# Editing a minibinder against a DUF4406 domain-containing protein

The target is a DUF4406 domain-containing protein from Flavobacterium.

Target sequence: MNKTIYIAGKVTGLPAEPTALKFKEAQDELEAKGFDVINPIELINNPKEDWDVAMNKCLEALEYCDAIFMLPCYTDSKGAMIEHRTATKLGIQIYYELETII

Starting binder: SRLRLNAEDVKEFLEFLAELGIGIIDADAVANDDGSITVTYTLEDGETVEKTFPSDTSFPEIVSLALEDIIFSRKKR

Predicted starting complex, target first:
Amino acid sequence: MNKTIYIAGKVTGLPAEPTALKFKEAQDELEAKGFDVINPIELINNPKEDWDVAMNKCLEALEYCDAIFMLPCYTDSKGAMIEHRTATKLGIQIYYELETII
Amino acid sequence: SRLRLNAEDVKEFLEFLAELGIGIIDADAVANDDGSITVTYTLEDGETVEKTFPSDTSFPEIVSLALEDIIFSRKKR
């Protein structure tokens, strides 16, 4: 059974297409390493969904992940900071660089 | 496997939500003798909410329920 990695990072307030590309590139690299990936942009699948509803869906998905990977500038995102704190409290492995994930 | 939930971790997280400005002004949490956790937090409108979470409540579930209270409170106003 493959380990599942959640990708966290800033989405709100950034240009949608470049941001989605950053998440997709990370996802592709992790999948190439043999991991399953939760990409919150794909999980939510509705850019107009209320932030609180989207956050709840993401936290539910994170609970079942084996690790979380933090994209750069995650400290500028309330959602990513909540996910980081949640992962810490759950004992989920936290990664900051793709190269460290093996 | 999940870490054991304790009142200090819950309080710290709720205070973190308050620092982020998500709709909680202040928060506290206490562990009860039966292992449940009672939280008290103040919403943006000044109302205080008290909830007791059973001992088998996961940390993400507590966060989700707190976020639901914030949404519900905003819709009442």
């Amino acid at each position: 059974m493959n380990k599942t990695i959640y990708i966290a990072g800033k989405v709100t307030g950034l240009p949608a297409e470049p941001t989605a590309l950053k998440f997709k590139e990370a996802q592709d690299e992790l999948e190439a390493k043999g991991f399953d990936v939760i990409n919150p942009i794909e999980l939510i699948n509705n850019p107009k969904e209320d932030w609180d509803v989207a956050m709840n869906k993401c936290l539910e998905a994170l609970e079942y992940c084996d690790a979380i990977f933090m994209l750069p500038c995650y400290t500028d995102s309330k959602g990513a900071m909540i996910e980081h704190r949640t992962a810490t409290k759950l004992g989920i492995q936290i990664y900051y660089e793709l190269e460290t994930i093996i | 496997s999940r870490l054991r939930l304790n009142a200090e971790d819950v309080k710290e997280f709720l205070e973190f939500l308050a620092e982020l400005g998500i709709g909680i002004i202040d928060a506290d949490a206490v562990a009860n003798d039966d292992g449940s956790i009672t939280v008290t937090y103040t919403l943006e409108d000044g109302e205080t909410v008290e909830k007791t979470f059973p001992s088998d409540t996961s940390f993400p579930e507590i966060v989700s329920l707190a976020l639901e209270d914030i949404i519900f409170s905003r819709k009442k106003r």

All structures and binding outcomes described here are computed, not measured.

Candidate 1. E12D shortens an acidic side chain in helix 1 of the starting binder, which is the first template and has no reliable placement on the target. The candidate ranks about the same and is not kept. Its placement is just as uncertain, so no contacts can be assigned.

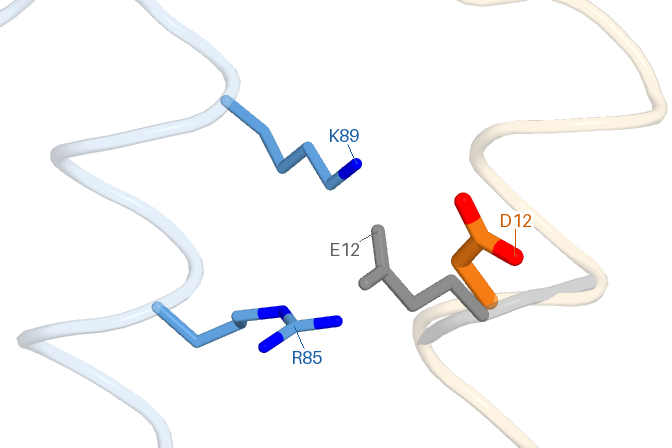
E12D near target R85 and K89, with the old side chain gray, the new one orange and target residues blue. Only one of the repeated predictions is pictured each time, with dashes for its possible hydrogen bonds; only those that persist from model to model count as bonds in the text.

Candidate 2. P60V replaces a helix 2 proline that has no defined contacts. Predicted binding is stronger, and this becomes the template. The binder now settles into place, with V60 against target L59 and E63. Valine probably helps by offering a branched nonpolar surface and restoring the backbone NH that proline lacks.

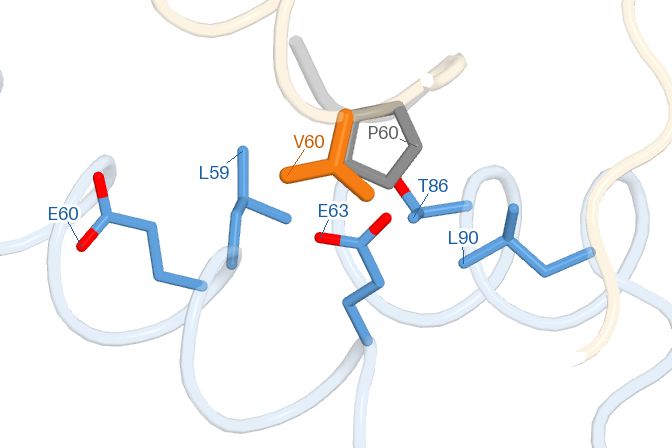
P60V with target L59, E60 and E63.

Candidate 3. V60S puts a small hydroxyl side chain where valine meets target L59 and E63. It scores below the template. The binder no longer docks reliably, suggesting that removing proline is not enough and that this position needs nonpolar bulk.

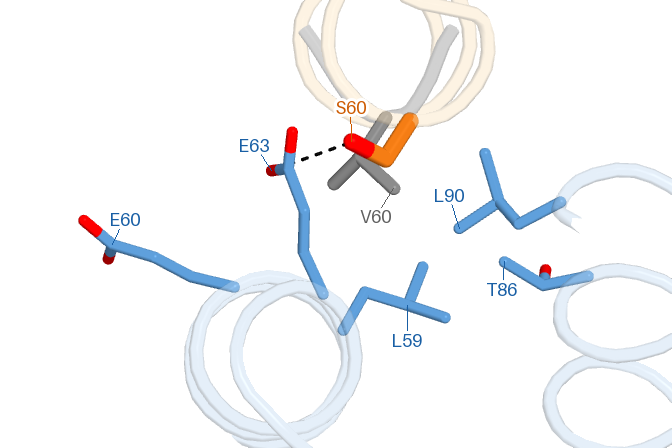
V60S with target L59, E60 and E63.

Candidate 4. F16Q replaces a helix 1 ring lying on target M81, I82 and R85, while V60H replaces the valine on target L59 and E63. The candidate ranks far worse and has no dependable placement. Making nonpolar contacts polar on both helices is the likely cause, though the effects cannot be separated.

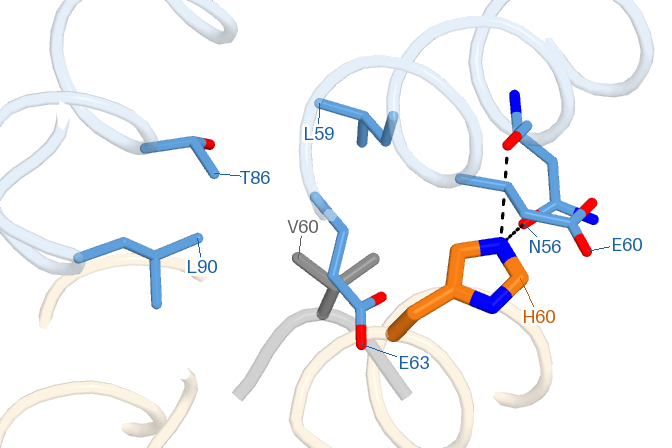
V60H among target N56, L59 and E63.

Candidate 5. L3H, I22F and V63H come together. Loop residues L3 and I22 respectively graze target L90 and rest on target W51, while V63 in helix 2 brushes target L59. Predicted binding is much weaker. No clear complex forms, so crowding by F22 or poor burial of H63 remains conjecture.

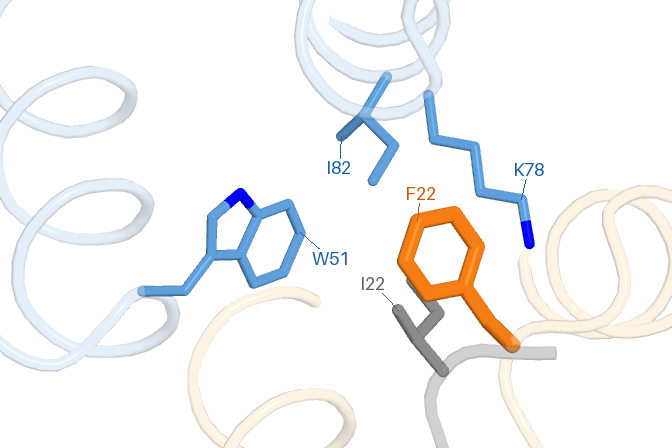
I22F near target W51, K78 and I82.

Candidate 6. R2Y changes a loop residue without a lasting target contact, and I22W enlarges the side chain on target W51. This pair comes out far behind in the prediction. Docking becomes uncertain, possibly because tryptophan is too bulky for position 22.

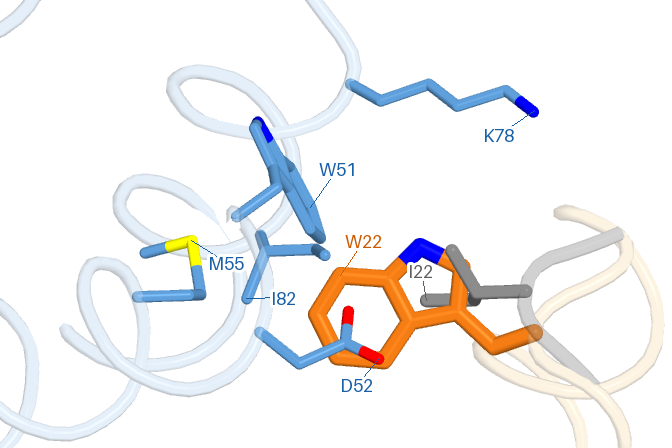
I22W near target W51, M55 and I82.

Candidate 7. S1G alters the terminal residue grazing target E63. In helix 1, F13V shrinks a ring on target R85 and T86, and L17F enlarges a leucine on target I82. The candidate ranks worse. It has no settled position, perhaps because the redistributed bulk spoils the fit of helix 1.

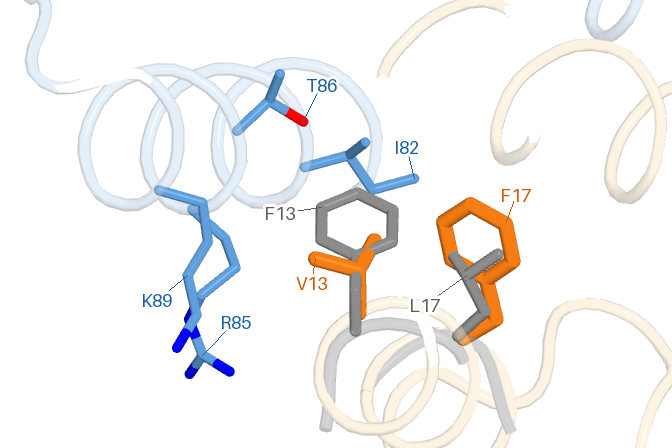
F13V and L17F facing target I82, R85 and T86.

Candidate 8. L20Y replaces a helix 1 leucine that lies against target I82 and hydrogen-bonds through its backbone to target K78. Predicted binding is weaker. Y20 hydrogen-bonds to the backbone of target T75 and leans on target K78 and M81, while binder I22 reaches target I82 and binder S64 bonds to target N56. These gains apparently do not make up for leucine's fit.

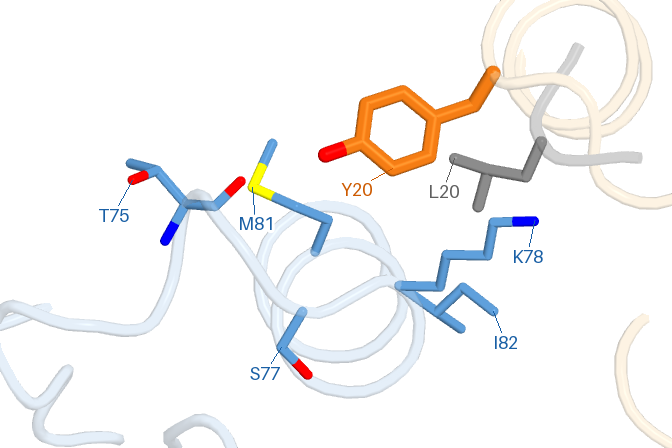
L20Y with target T75, K78, M81 and I82.

Candidate 9. S1G and R2I alter the N-terminal loop, where S1 skims target E63, and E12P removes a salt bridge to target K89. The result scores far below the template and lacks a reliable placement. Proline plausibly disrupts helix 1 as well as removing the charge.

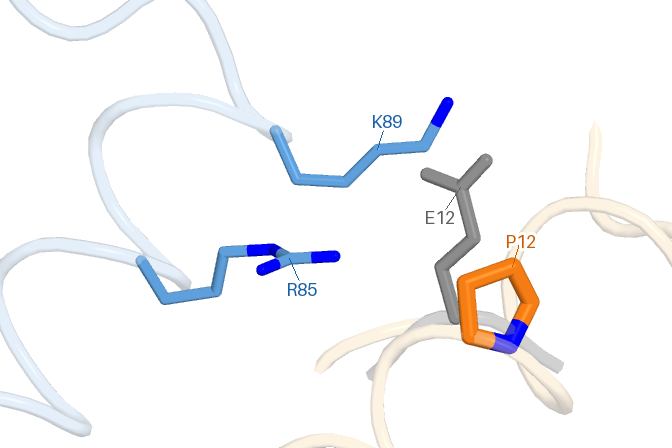
E12P beside target R85 and K89.

Candidate 10. V60E, S64D and L67S all fall in helix 2, where V60 meets target L59 and E63, and S64 grazes the target N56 on which L67 rests. The modelled interface deteriorates sharply. No definite arrangement survives, probably because nonpolar packing is lost and new acids face an already acidic target surface.

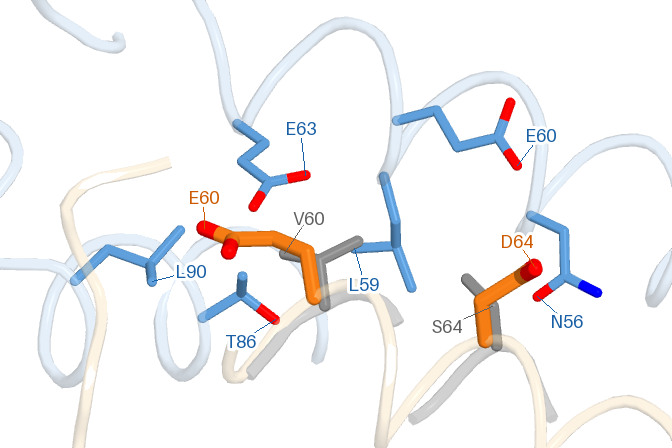
V60E and S64D, laid onto the template's pose, near target N56, L59, E60 and E63.

Candidate 11. L3H and I22L change the loop residues that brush target L90 and rest on target W51, respectively, while S73N changes a helix 2 residue with no steady partner. The candidate ranks better, and all three edits enter the template. H3 sits against target L90, L22 meets target I82, and N73 makes no lasting contact. Better loop packing may explain the gain, but no edit is isolated.

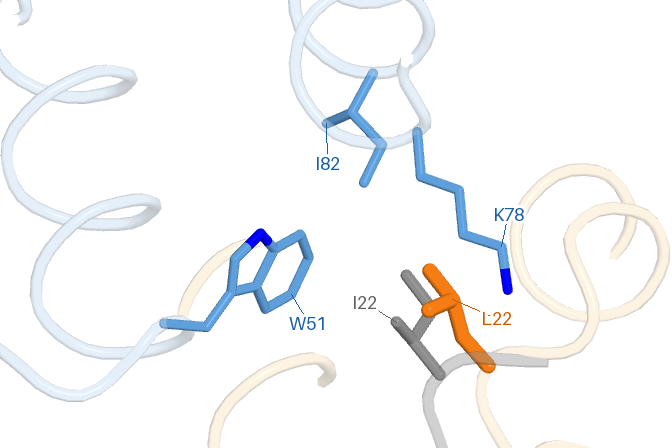
I22L with target W51, K78 and I82.

Candidate 12. E12F removes the salt bridge to target K89. In helix 2, E68N changes a hydrogen-bond partner of target N56, and I71T shrinks a residue on target W51 and D52. It comes out behind in the prediction. F12 only skims target R85, N68 keeps the hydrogen bond, and T71 touches just target D52. The lost charge pair may outweigh new contacts elsewhere with target W51, M55 and N56.

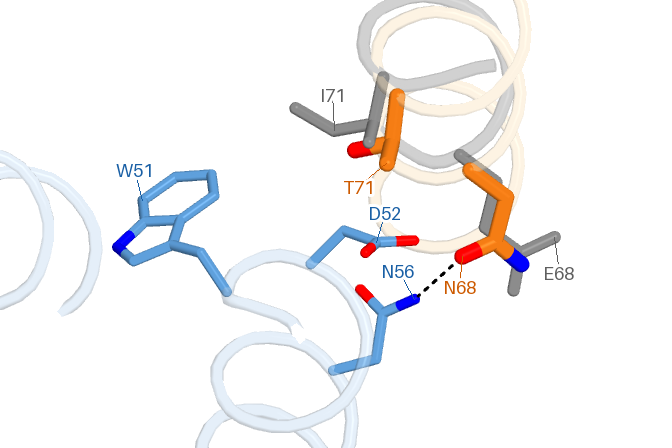
I71T and E68N near target W51, D52 and N56.

Candidate 13. L20E replaces the leucine at target K78 and I82, F59W enlarges a helix 2 ring on target K89 and L90, and I71D puts an acid by target W51 and D52. Predicted binding is weaker. E20 touches only target K78, W59 lies on target T86 and K89, and binder F13 loses target R85. D71 sits close to target D50 and D52, so repulsion probably adds to the lost packing.

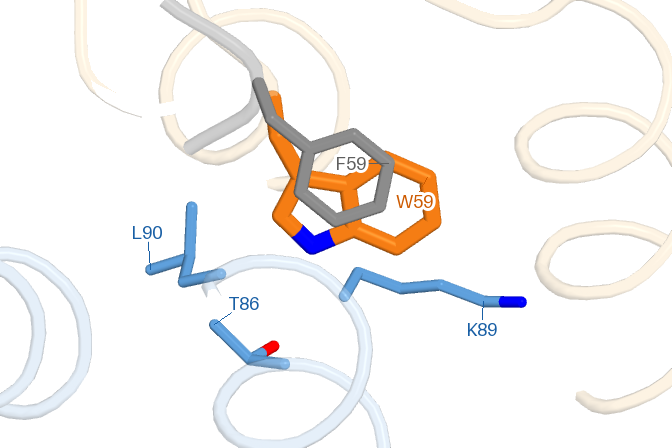
F59W with target T86, K89 and L90.

Candidate 14. H3D, L22K and V63R place charges at positions that respectively meet target L90, meet target I82 and graze target L59. The candidate ranks far worse. Its docking is unresolved, plausibly because burying charges against these nonpolar residues is costly.

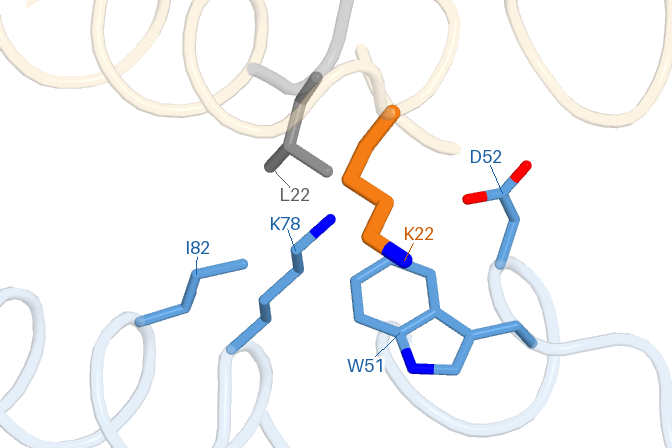
L22K near target W51, K78 and I82.

Candidate 15. E12D shortens the acid paired with target K89, and I71N puts an amide in place of the isoleucine on target W51 and D52. The modelled interface improves, and both edits are carried forward. D12 forms salt bridges with both target R85 and K89, and N71 hydrogen-bonds to target D52. Binder L22 and L67 also gain target W51, and binder S64 gains a backbone hydrogen bond with target N56. Either edit may be responsible, and E12D may have been neutral earlier because the binder had no settled position.

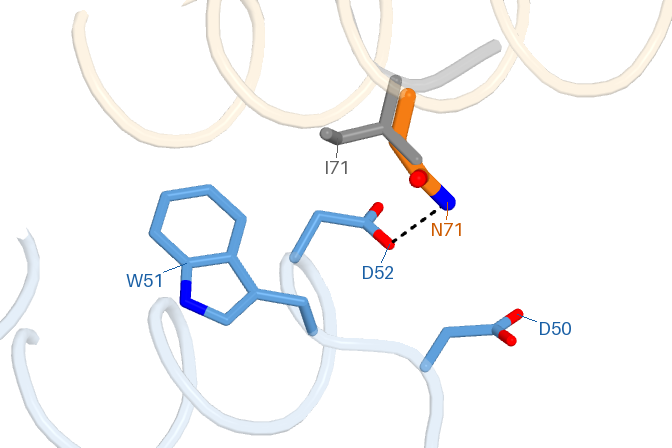
I71N beside target D50, W51 and D52.

Candidate 16. F16L trades the ring on target M81, I82 and R85 for a smaller aliphatic group. It scores below the template. L16 keeps only target R85, although other binder residues gain contacts with target K78 and K89. Leucine seems too small to cover this patch.

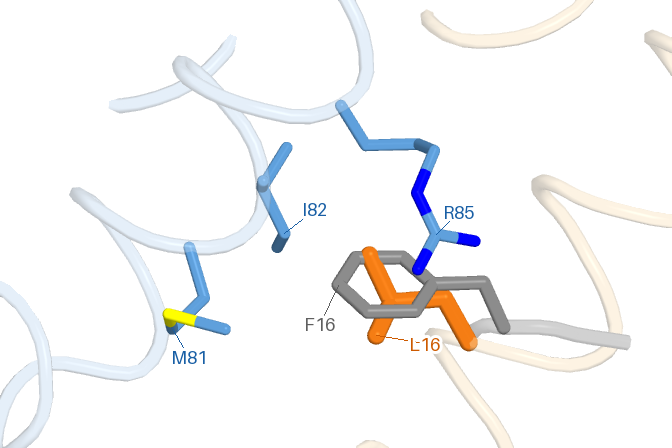
F16L facing target M81, I82 and R85.

Candidate 17. E68R reverses the charge of a residue in light contact with target D52 and N56. Predicted binding is essentially unchanged, and the template stays. R68 merely brushes target D52 without forming a salt bridge, which suggests a peripheral position.

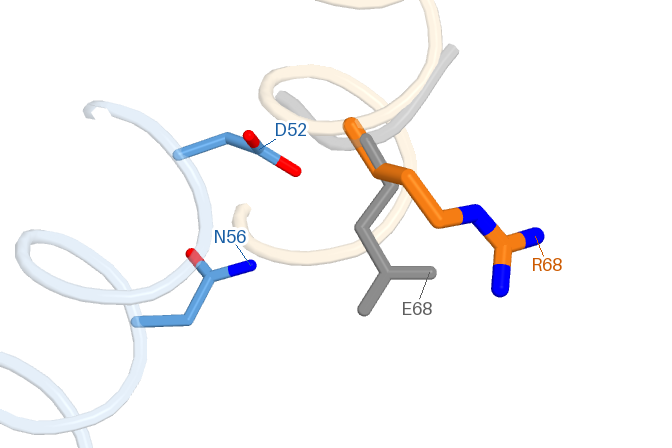
E68R near target D52 and N56.

Candidate 18. F13I swaps the ring on target I82, R85 and T86 for a branched aliphatic side chain. It comes out ahead in the prediction and becomes the template. I13 touches only target R85, while contact with target I82 is gained by binder L22 and lost by binder F16. These contacts do not clearly explain the improvement.

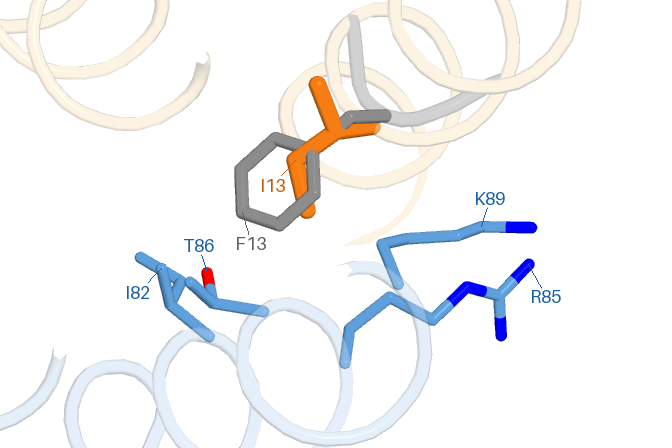
F13I facing target I82, R85 and T86.

Candidate 19. D12E lengthens the acid bridging target R85 and K89, and E68D shortens the one skimming target D52 and N56. The modelled interface deteriorates. E12 pairs only with target K89, D68 hydrogen-bonds to target N56, and binder L22 loses target I82. The missing bridge to target R85 is a likely cause, though neither edit is tested alone.

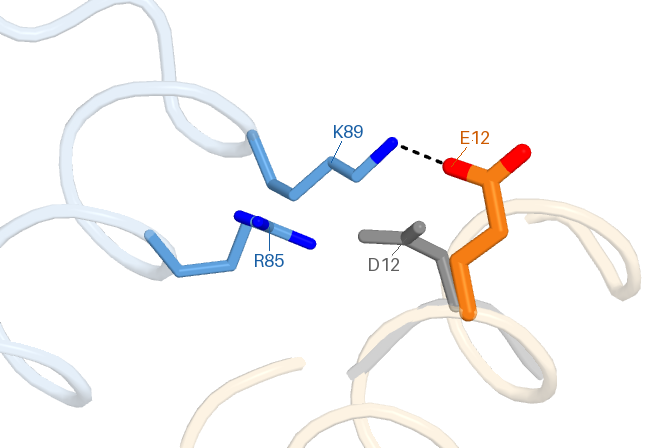
D12E beside target R85 and K89.

Candidate 18 is the best design overall, ranking far better than the start and forming a confidently predicted interface. It carries L3H, E12D, F13I, I22L, P60V, I71N and S73N.

Final binder: SRHRLNAEDVKDILEFLAELGLGIIDADAVANDDGSITVTYTLEDGETVEKTFPSDTSFVEIVSLALEDINFNRKKR

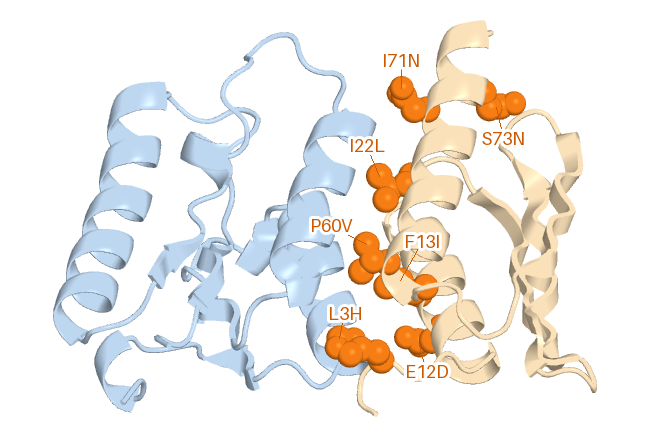
The final complex, with the target pale blue, the binder pale orange and side chains that differ from the start as orange spheres.

The predictions favor a binder with a nonpolar face edged by complementary polar groups. In helix 1 and the following loop, that means aromatic F16 on target M81 and R85, aliphatic I13 on target R85, and leucines at 17, 20 and 22 around target I82. In helix 2, V60 covers target L59, F59 meets target T86, K89 and L90, and L67 lies on target W51 and M55. Around this face, binder D9 and D12 pair with target K89, with D12 also reaching target R85. Binder S64 and N71 offer neutral hydrogen bonds to target N56 and D52, binder K75 pairs with target D50, and binder R2 bonds to the backbone of target C65.

Single edits argue against proline or serine at binder position 60, leucine at 16 and tyrosine at 20. With less certainty, since the edits come in groups, the predictions also disfavor aromatic or charged residues at 22, loss of the acid at 12, and new acids at 60, 64 or 71, which face the target's acidic surface.